The target is the probable chemoreceptor glutamine deamidase CheD from Pseudoalteromonas, possibly a single domain of it: MPSRDVESIFLQPGSLAIESFRPATLNTLLGSCVSFVLVSKQHQLVVVSHMLLPTTEKPNDDEPAKYVDKTFSLVRQYLERFSIPEDCVEIKLFGGGEMFKTSCSETVGMRNIEMSHKLIDDYGFRLVARDVGGPYYRRIQVDLKDGACRVDRFHVALSSRRAT

The starting binder is a 117-residue nanobody, numbered sequentially along its chain: QVQLQESGGGLVQPGGSLRLSCAASGFTFSDYDMRWYRQAPGEEREFVAFINRDGSTTNYADSVKGRFTISRDNGKNTLYLQMNSLKPEDTAVYFCVASRGPEDPSWGQGTQVTVSS

A model of the two together, with the target as the first chain:
Amino acid sequence: MPSRDVESIFLQPGSLAIESFRPATLNTLLGSCVSFVLVSKQHQLVVVSHMLLPTTEKPNDDEPAKYVDKTFSLVRQYLERFSIPEDCVEIKLFGGGEMFKTSCSETVGMRNIEMSHKLIDDYGFRLVARDVGGPYYRRIQVDLKDGACRVDRFHVALSSRRAT
Amino acid sequence: QVQLQESGGGLVQPGGSLRLSCAASGFTFSDYDMRWYRQAPGEEREFVAFINRDGSTTNYADSVKGRFTISRDNGKNTLYLQMNSLKPEDTAVYFCVASRGPEDPSWGQGTQVTVSS
Repeated sequence: MPSRDVESIFLQPGSLAIESFRPATLNTLLGSCVSFVLVSKQHQLVVVSHMLLPTTEKPNDDEPAKYVDKTFSLVRQYLERFSIPEDCVEIKLFGGGEMFKTSCSETVGMRNIEMSHKLIDDYGFRLVARDVGGPYYRRIQVDLKDGACRVDRFHVALSSRRAT
Repeated sequence: QVQLQESGGGLVQPGGSLRLSCAASGFTFSDYDMRWYRQAPGEEREFVAFINRDGSTTNYADSVKGRFTISRDNGKNTLYLQMNSLKPEDTAVYFCVASRGPEDPSWGQGTQVTVSS
């Protein structure tokens, strides 16, 4: 039986992928970072992010896809230029894990999740699934034929990264 | 720069057929996914059809399924829309749209299709 290799893409931290539906898979690993997967079946479009921080304090940062707020703004603008209304898209949110044991009540992961939820609500996107938070890092795999997602969670070994 | 020019529009009776073309220049056509949109007077632009960069995947708006066929010839840098069984509600300006990754989509200027007796 002949088979064809399916292309596999690894999405680097701070990157944004915008893909038309096609026979490929996209993978990324999430610690405290968050990823959304935004899909329009009607327009045959999948958008996948890997966002590190909720926002930037630095003016003129030229890597906007690192930040939750700037990434959502870029995608909103892209959808507008493509005439894709928000009621034609669905969004899923992943990541924002706790990588270190801390007494701090707000971690980077929690801040990333909170900013993402706020912007999903503000932009009117329909959140249809989430797998966020907790002492996990995650591998997500996105099937670019339809935007289907698989999530593998791995419990963080909390003692392995302590400085003495 | 991305340049797209639609042609093949015109006046046709209900039940008739037209074939639209979109000639592409200034970029590597086979790297781009292509779509047709249309806009009736006083309405927002609406999606019509999609074809991926190598032509292996297509999709259509429900209102045109079974009547319209999108195709592309990467050797001629041309996108096509075959429109059969045309109805008055298909009257619109038709646009081709090119996209690749996070680049802003590029729009053609449009060609008028009028379905009227």

The site on the target spans helical residues (K41, Q42, H43, Y78, R81, F82), strand residues (I18, E19, S20, Q44, L45) and loop residues (S83, I84). All structures and changes in binding here are predicted, not measured. Each step makes substitutions in the parent, the best nanobody so far, and is compared with it. A variant replaces the parent only if it does better.

Is binding to the target preserved in the F50G variant?

Result: No, predicted binding falls sharply. In the parent, F50 of CDR2 rests against the target's S20 and Q44. Glycine removes the ring altogether, probably leaving a gap, and the variant has no reliable bound position.

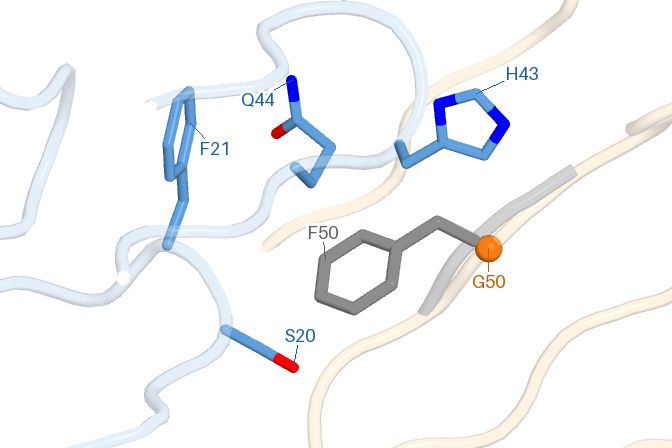
F50G overlaid on the parent's pose near target S20, H43 and Q44, with the old side chain gray, the new one orange and target residues blue. In every panel, a dashed line is a polar contact in that particular model; a bond that most other predictions lack is treated as absent in the text.

Is S99L likely to make the binder stickier toward the target?

Result: No, likely less sticky. Serine and leucine at this CDR3 position both touch the target's F82, so the larger side chain finds no new partner, while the binder's W107 loses contact with target S83. The extra bulk may nudge neighboring residues out of place.

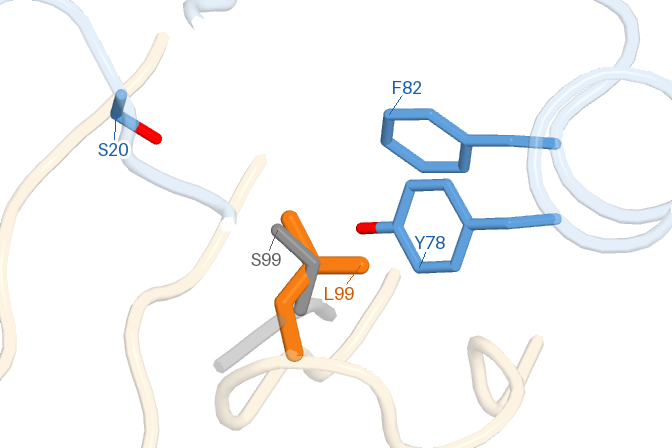
S99L beside target S20, Y78 and F82.

Would F50L likely compromise the hold of the binder on the target?

Result: Yes, the predicted hold weakens. Leucine keeps contact with target Q44 but trades S20 for H43. The binder's R35, T57 and N59 gain hydrogen bonds, while R35 loses those to target S20 and the Q44 backbone, and binder D33 no longer rests on S20. A branched side chain seems an imperfect stand-in for the flat ring.

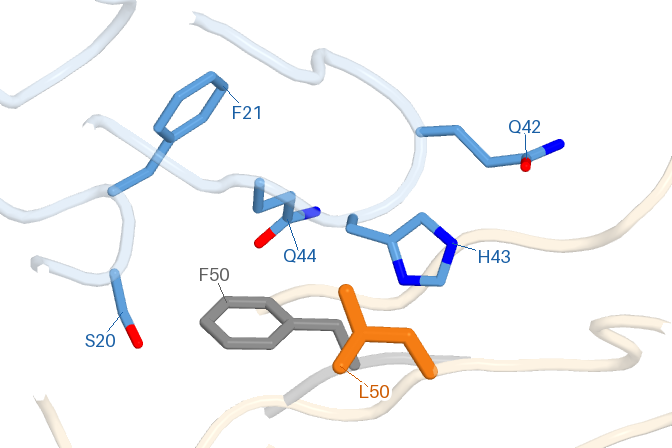
F50L with target S20, H43 and Q44.

Would N59S be considered an affinity-maturing change?

Result: No, it severely erodes predicted affinity. N59 in CDR2 lies against the target's Q44, and with serine no convincing complex forms. The shorter side chain may not reach this polar patch, though that contact alone hardly explains so large a loss.

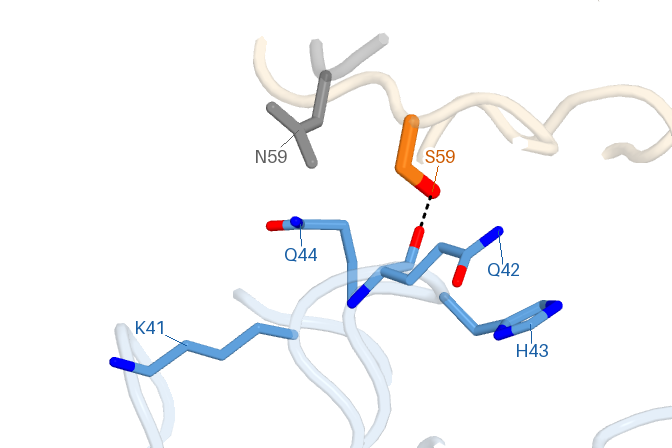
N59S near target Q42, H43 and Q44.

Is binding preserved when R53T and P102E are made together?

Result: No, modelled binding is greatly reduced. R53 in CDR2 sits near the target's like-charged R22, and P102 in CDR3 lies on target I18. Threonine should relieve the repulsion, but glutamate puts a charge by a hydrophobic residue and frees the loop's backbone. The variant cannot be placed with confidence, and either substitution could be responsible.

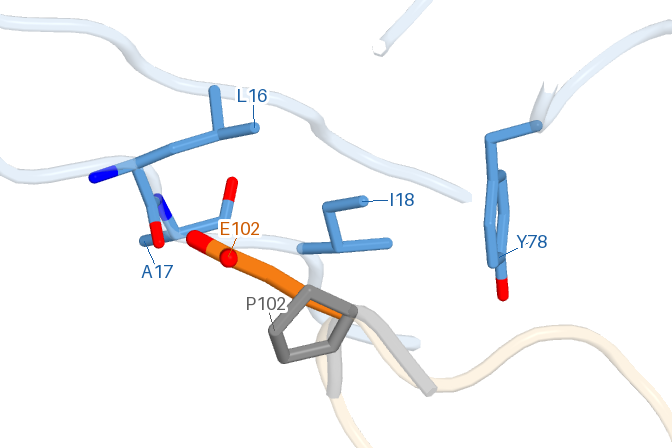
P102E overlaid on the parent's pose near target I18 and Y78.

Is D104L likely to make the binder stickier?

Result: No, it is expected to be less sticky. D104 in CDR3 forms a salt bridge with the target's R81. Leucine touches target Q77, Y78 and R81 but cannot pair with the charge. The binder's N59 gains a hydrogen bond to target Q44, while its Y37 loses one to the F82 backbone and its W107 leaves S83. The salt bridge appears to be worth more than the added packing.

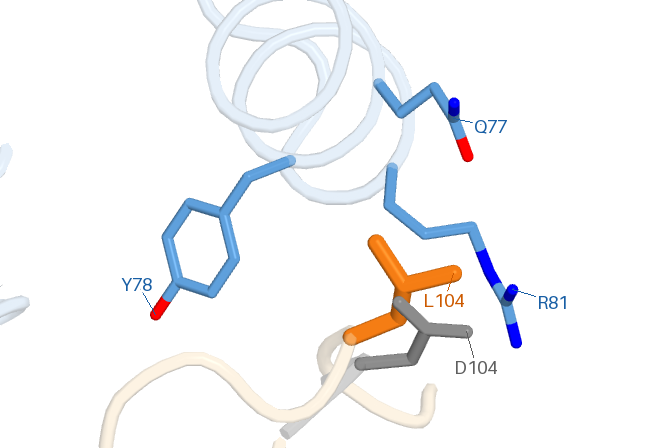
D104L with target Q77, Y78 and R81.

Would R53K with P105N likely compromise the binder's hold?

Result: Yes, likely by a wide margin. Lysine keeps the positive charge near target R22, while asparagine replaces a CDR3 proline nestled against target Y78, R81 and F82. No dependable docking emerges. Losing a rigid, nonpolar ring is a plausible cause, but the pair leaves that untested.

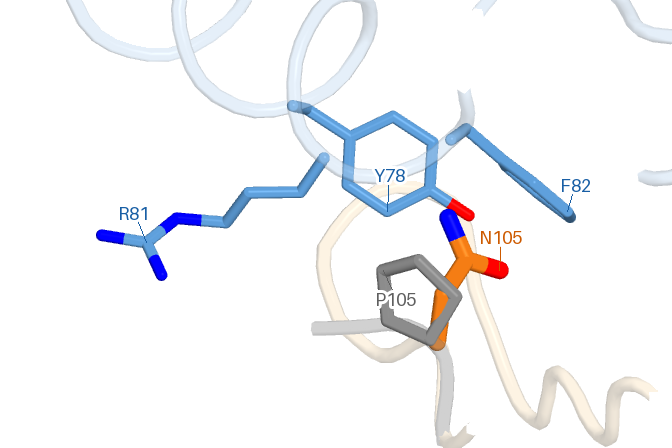
P105N overlaid on the parent's pose by target Y78, R81 and F82.

Would S99G with G101H count as affinity-maturing?

Result: Yes, predicted affinity improves, and this variant becomes the parent. G101 in CDR3 only grazes the target's I18 and Y78. Histidine reaches across target I18, E19, S20, L45, Y78 and F82, and hydrogen-bonds to Y78, as the backbone of binder E103 now does too. Position 99 retreats to a faint touch on F82. The binder's D33 loses its packing on target S20, and its R35 loses hydrogen bonds to S20 and the Q44 backbone. The ring may fill a vacant hollow while glycine gives the loop room, but their contributions cannot be separated.

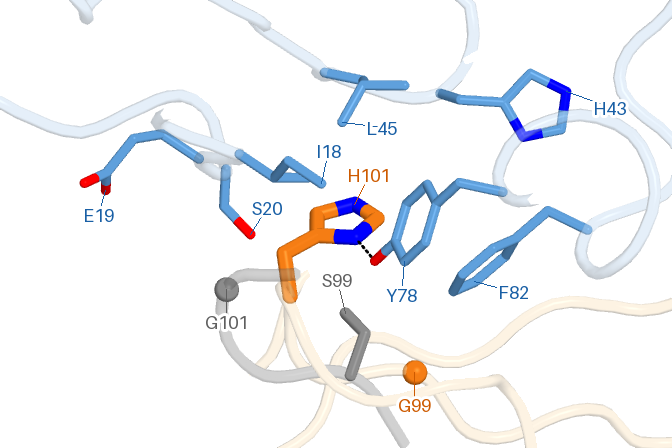
G101H and S99G with target I18, S20, L45, Y78 and F82.

Is binding preserved in the H101M, P105K variant?

Result: No, it is predicted to drop steeply. Flexible methionine replaces the ring in the hollow, and lysine replaces the proline that lies on target R81 and F82. The complex becomes uncertain. Repulsion between the lysine and R81 is one possibility, though methionine may share the blame.

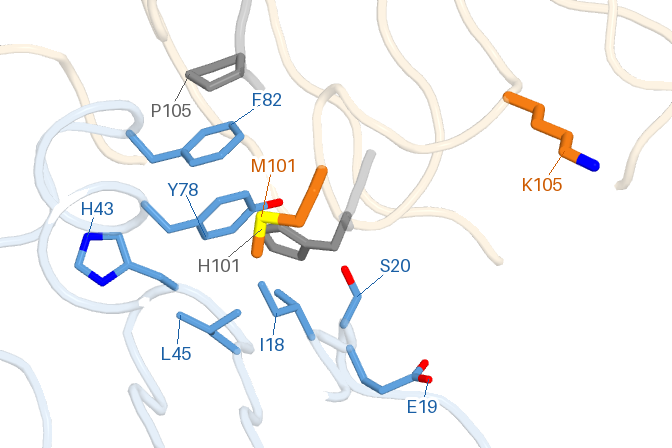
H101M and P105K with target I18, L45, Y78 and F82.

Is F50D likely to make the binder stickier?

Result: No, likely far less sticky. In this parent, F50 leans on target H43 and Q44. Aspartate is smaller and costly to shield from water, which may be why the variant finds no credible fit.

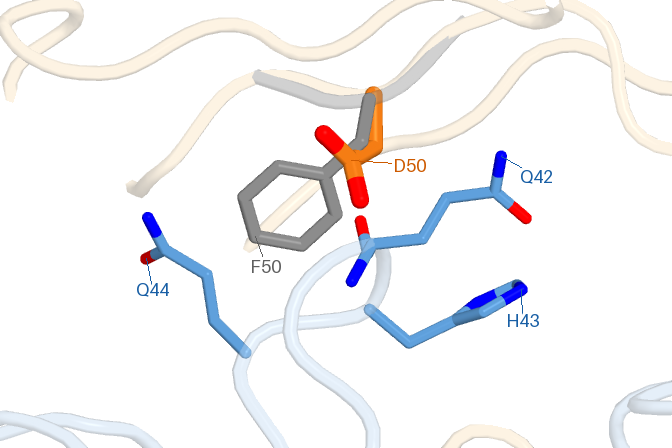
F50D overlaid on the parent's pose near target Q42, H43 and Q44.

Would P105W likely compromise the hold on the target?

Result: Yes, the computed hold is much weaker, with no well-defined bound arrangement. Made alone, this substitution shows that position 105 is sensitive. Tryptophan may be too large for proline's place against target R81 and F82, or the loop may need proline's constrained backbone.

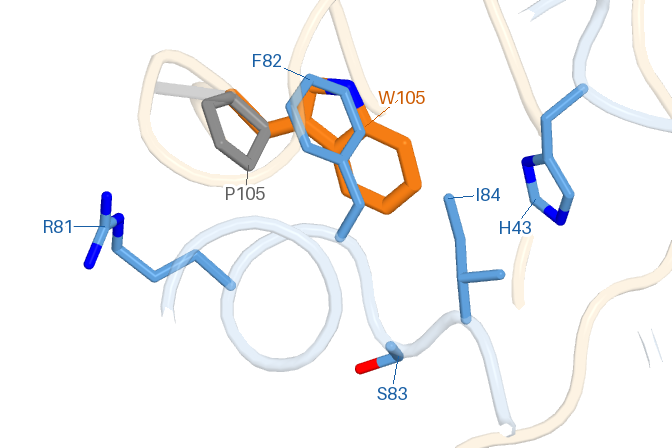
P105W overlaid on the parent's pose by target R81, F82 and S83.

Would H101A with D104E be considered affinity-maturing?

Result: No, predicted affinity stays about flat, and the parent is kept. Alanine touches only target I18 and E19, giving up the rest of histidine's contacts, while glutamate maintains the salt bridge to target R81. The binder's Y37 gains packing on target H43, and its T57 a hydrogen bond to Q44. These gains or the longer acid may offset the loss, or histidine may contribute less than its many contacts suggest.

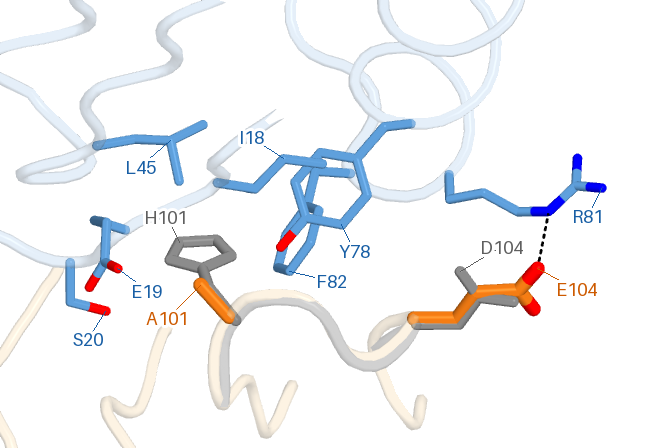
H101A and D104E with target I18, E19, Y78 and R81.

Does binding survive in the F50W variant?

Result: No, it is expected to be greatly reduced. Tryptophan keeps an aromatic side chain where F50 meets target H43 and Q44, yet no trustworthy pose results. Since smaller residues also do worse, the space seems closely matched to phenylalanine.

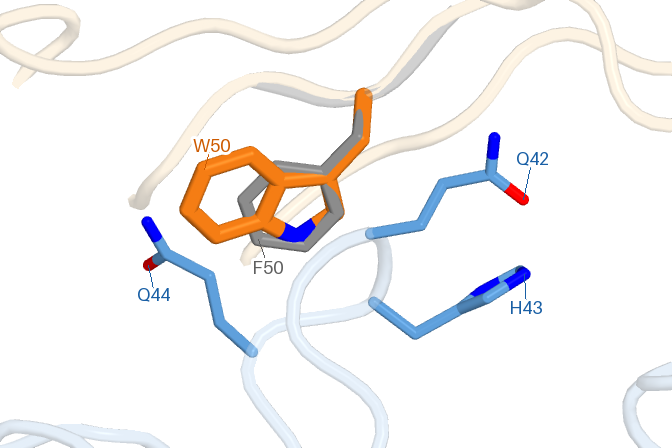
F50W overlaid on the parent's pose near target Q42, H43 and Q44.

Is E103L likely to make the binder stickier?

Result: No, likely much less sticky, and its placement on the target is unclear. E103 in CDR3 hydrogen-bonds to target Y78 through its backbone, which leucine could also do, so the contacts do not explain the loss. The acidic side chain may help the loop's shape or its exposure to water.

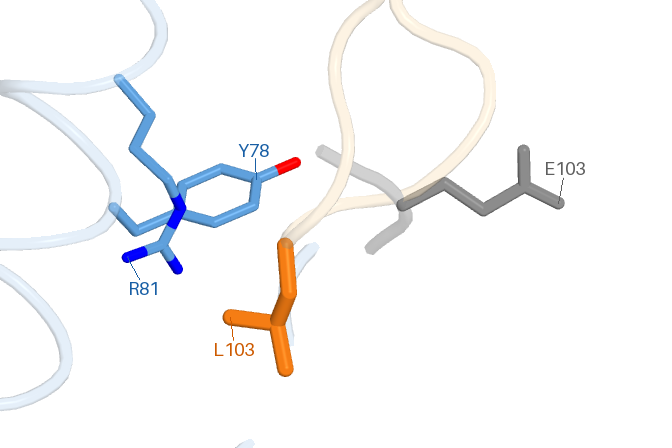
E103L overlaid on the parent's pose by target Y78 and R81.

Would R53L with G99R likely compromise the hold?

Result: Yes, the predicted hold suffers badly, and no clear binding mode remains. In this parent, R53 hydrogen-bonds to target S20, which leucine's side chain cannot do. Arginine at 99 puts bulk and charge where glycine just brushes target F82. Crowding would agree with S99L, but either substitution could account for the result.

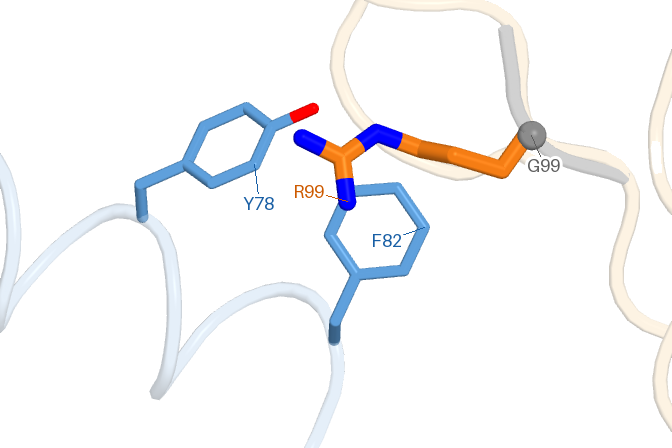
G99R overlaid on the parent's pose near target Y78 and F82.

Would F50Y with N59P be considered affinity-maturing?

Result: No, modelled affinity erodes heavily and the pose is in doubt. Tyrosine adds a hydroxyl to the ring lying on target H43 and Q44. Proline removes an asparagine that now touches target Q42 and hydrogen-bonds to its backbone, and may also distort the binder's own backbone. The effects are entangled, so tyrosine alone remains untested.

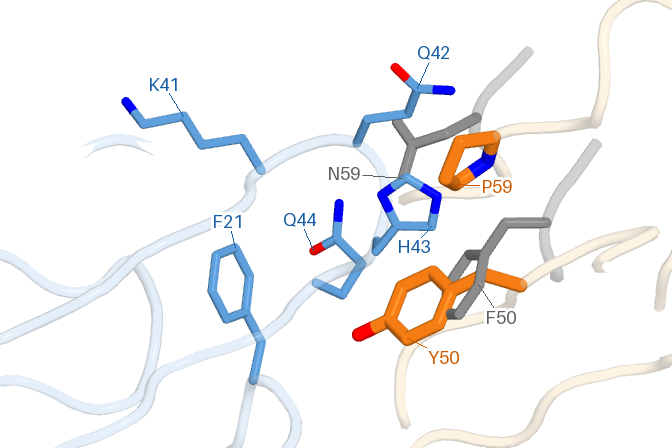
F50Y and N59P with target Q42, H43 and Q44.

Is binding preserved in the H101F variant?

Result: Preserved and improved in the prediction, so this becomes the parent. Phenylalanine covers the same target residues as histidine: I18, E19, S20, L45, Y78 and F82. The side-chain hydrogen bond to Y78 disappears, but the backbone of binder P102 gains one to that residue, while binder D33 loses its bond to target S20. A nonpolar ring probably suits this largely hydrophobic hollow better, which would also fit histidine being replaceable in the variant with alanine.

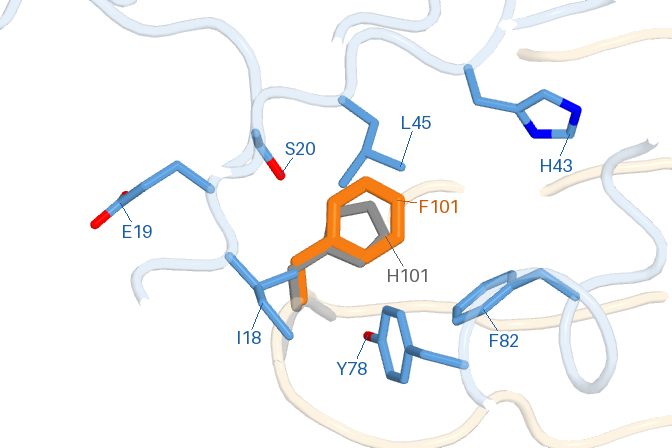
H101F with target I18, S20, L45, Y78 and F82.

Is P102D likely to make the binder stickier?

Result: No, likely far less sticky. Proline rests on target I18 and offers a backbone hydrogen bond to Y78, whereas aspartate makes no lasting contact. The binder's F101 also slips from target E19 and S20, and its R53 loses the hydrogen bond to S20. Proline probably braces the loop that positions F101.

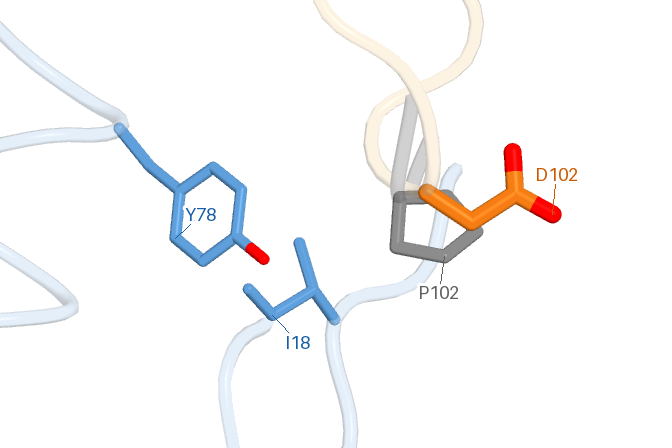
P102D with target I18 and Y78.

The best design overall carries S99G and G101F, the latter reached by way of histidine. It has a confidently modelled interface and is predicted to bind far better than the starting nanobody: QVQLQESGGGLVQPGGSLRLSCAASGFTFSDYDMRWYRQAPGEEREFVAFINRDGSTTNYADSVKGRFTISRDNGKNTLYLQMNSLKPEDTAVYFCVAGRFPEDPSWGQGTQVTVSS

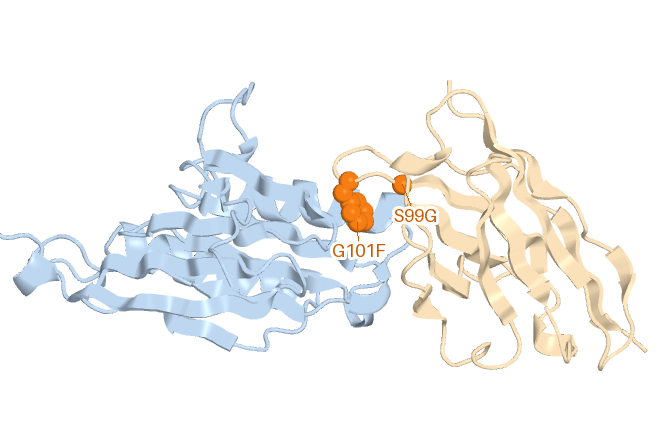
The final complex, with the target pale blue, the binder pale orange and the side chains that differ from the start as orange spheres.

What does this target want from a binder? In CDR3, the predictions favor phenylalanine at 101, filling the hollow lined by target I18, L45, Y78 and F82, accompanied by glycine at 99. They favor keeping the prolines at 102 and 105, glutamate at 103, and an acid at 104 to pair with target R81. In CDR2, they favor phenylalanine at 50 against target H43 and Q44, and asparagine at 59 by target Q42. The binder's R53 hydrogen-bonds to target S20, though it is never changed alone. Its R35, Y37, F47 and W107 complete the interface around target Q42, H43 and R81 to S83, but their replacements are untested.

The predictions argue against shrinking, enlarging or charging position 50, shortening 59, adding bulk at 99, replacing either proline, or exchanging the acids at 103 and 104 for leucine. Added hydrophobic bulk is favored where a matching hollow awaits it, and disfavored at the other positions tried.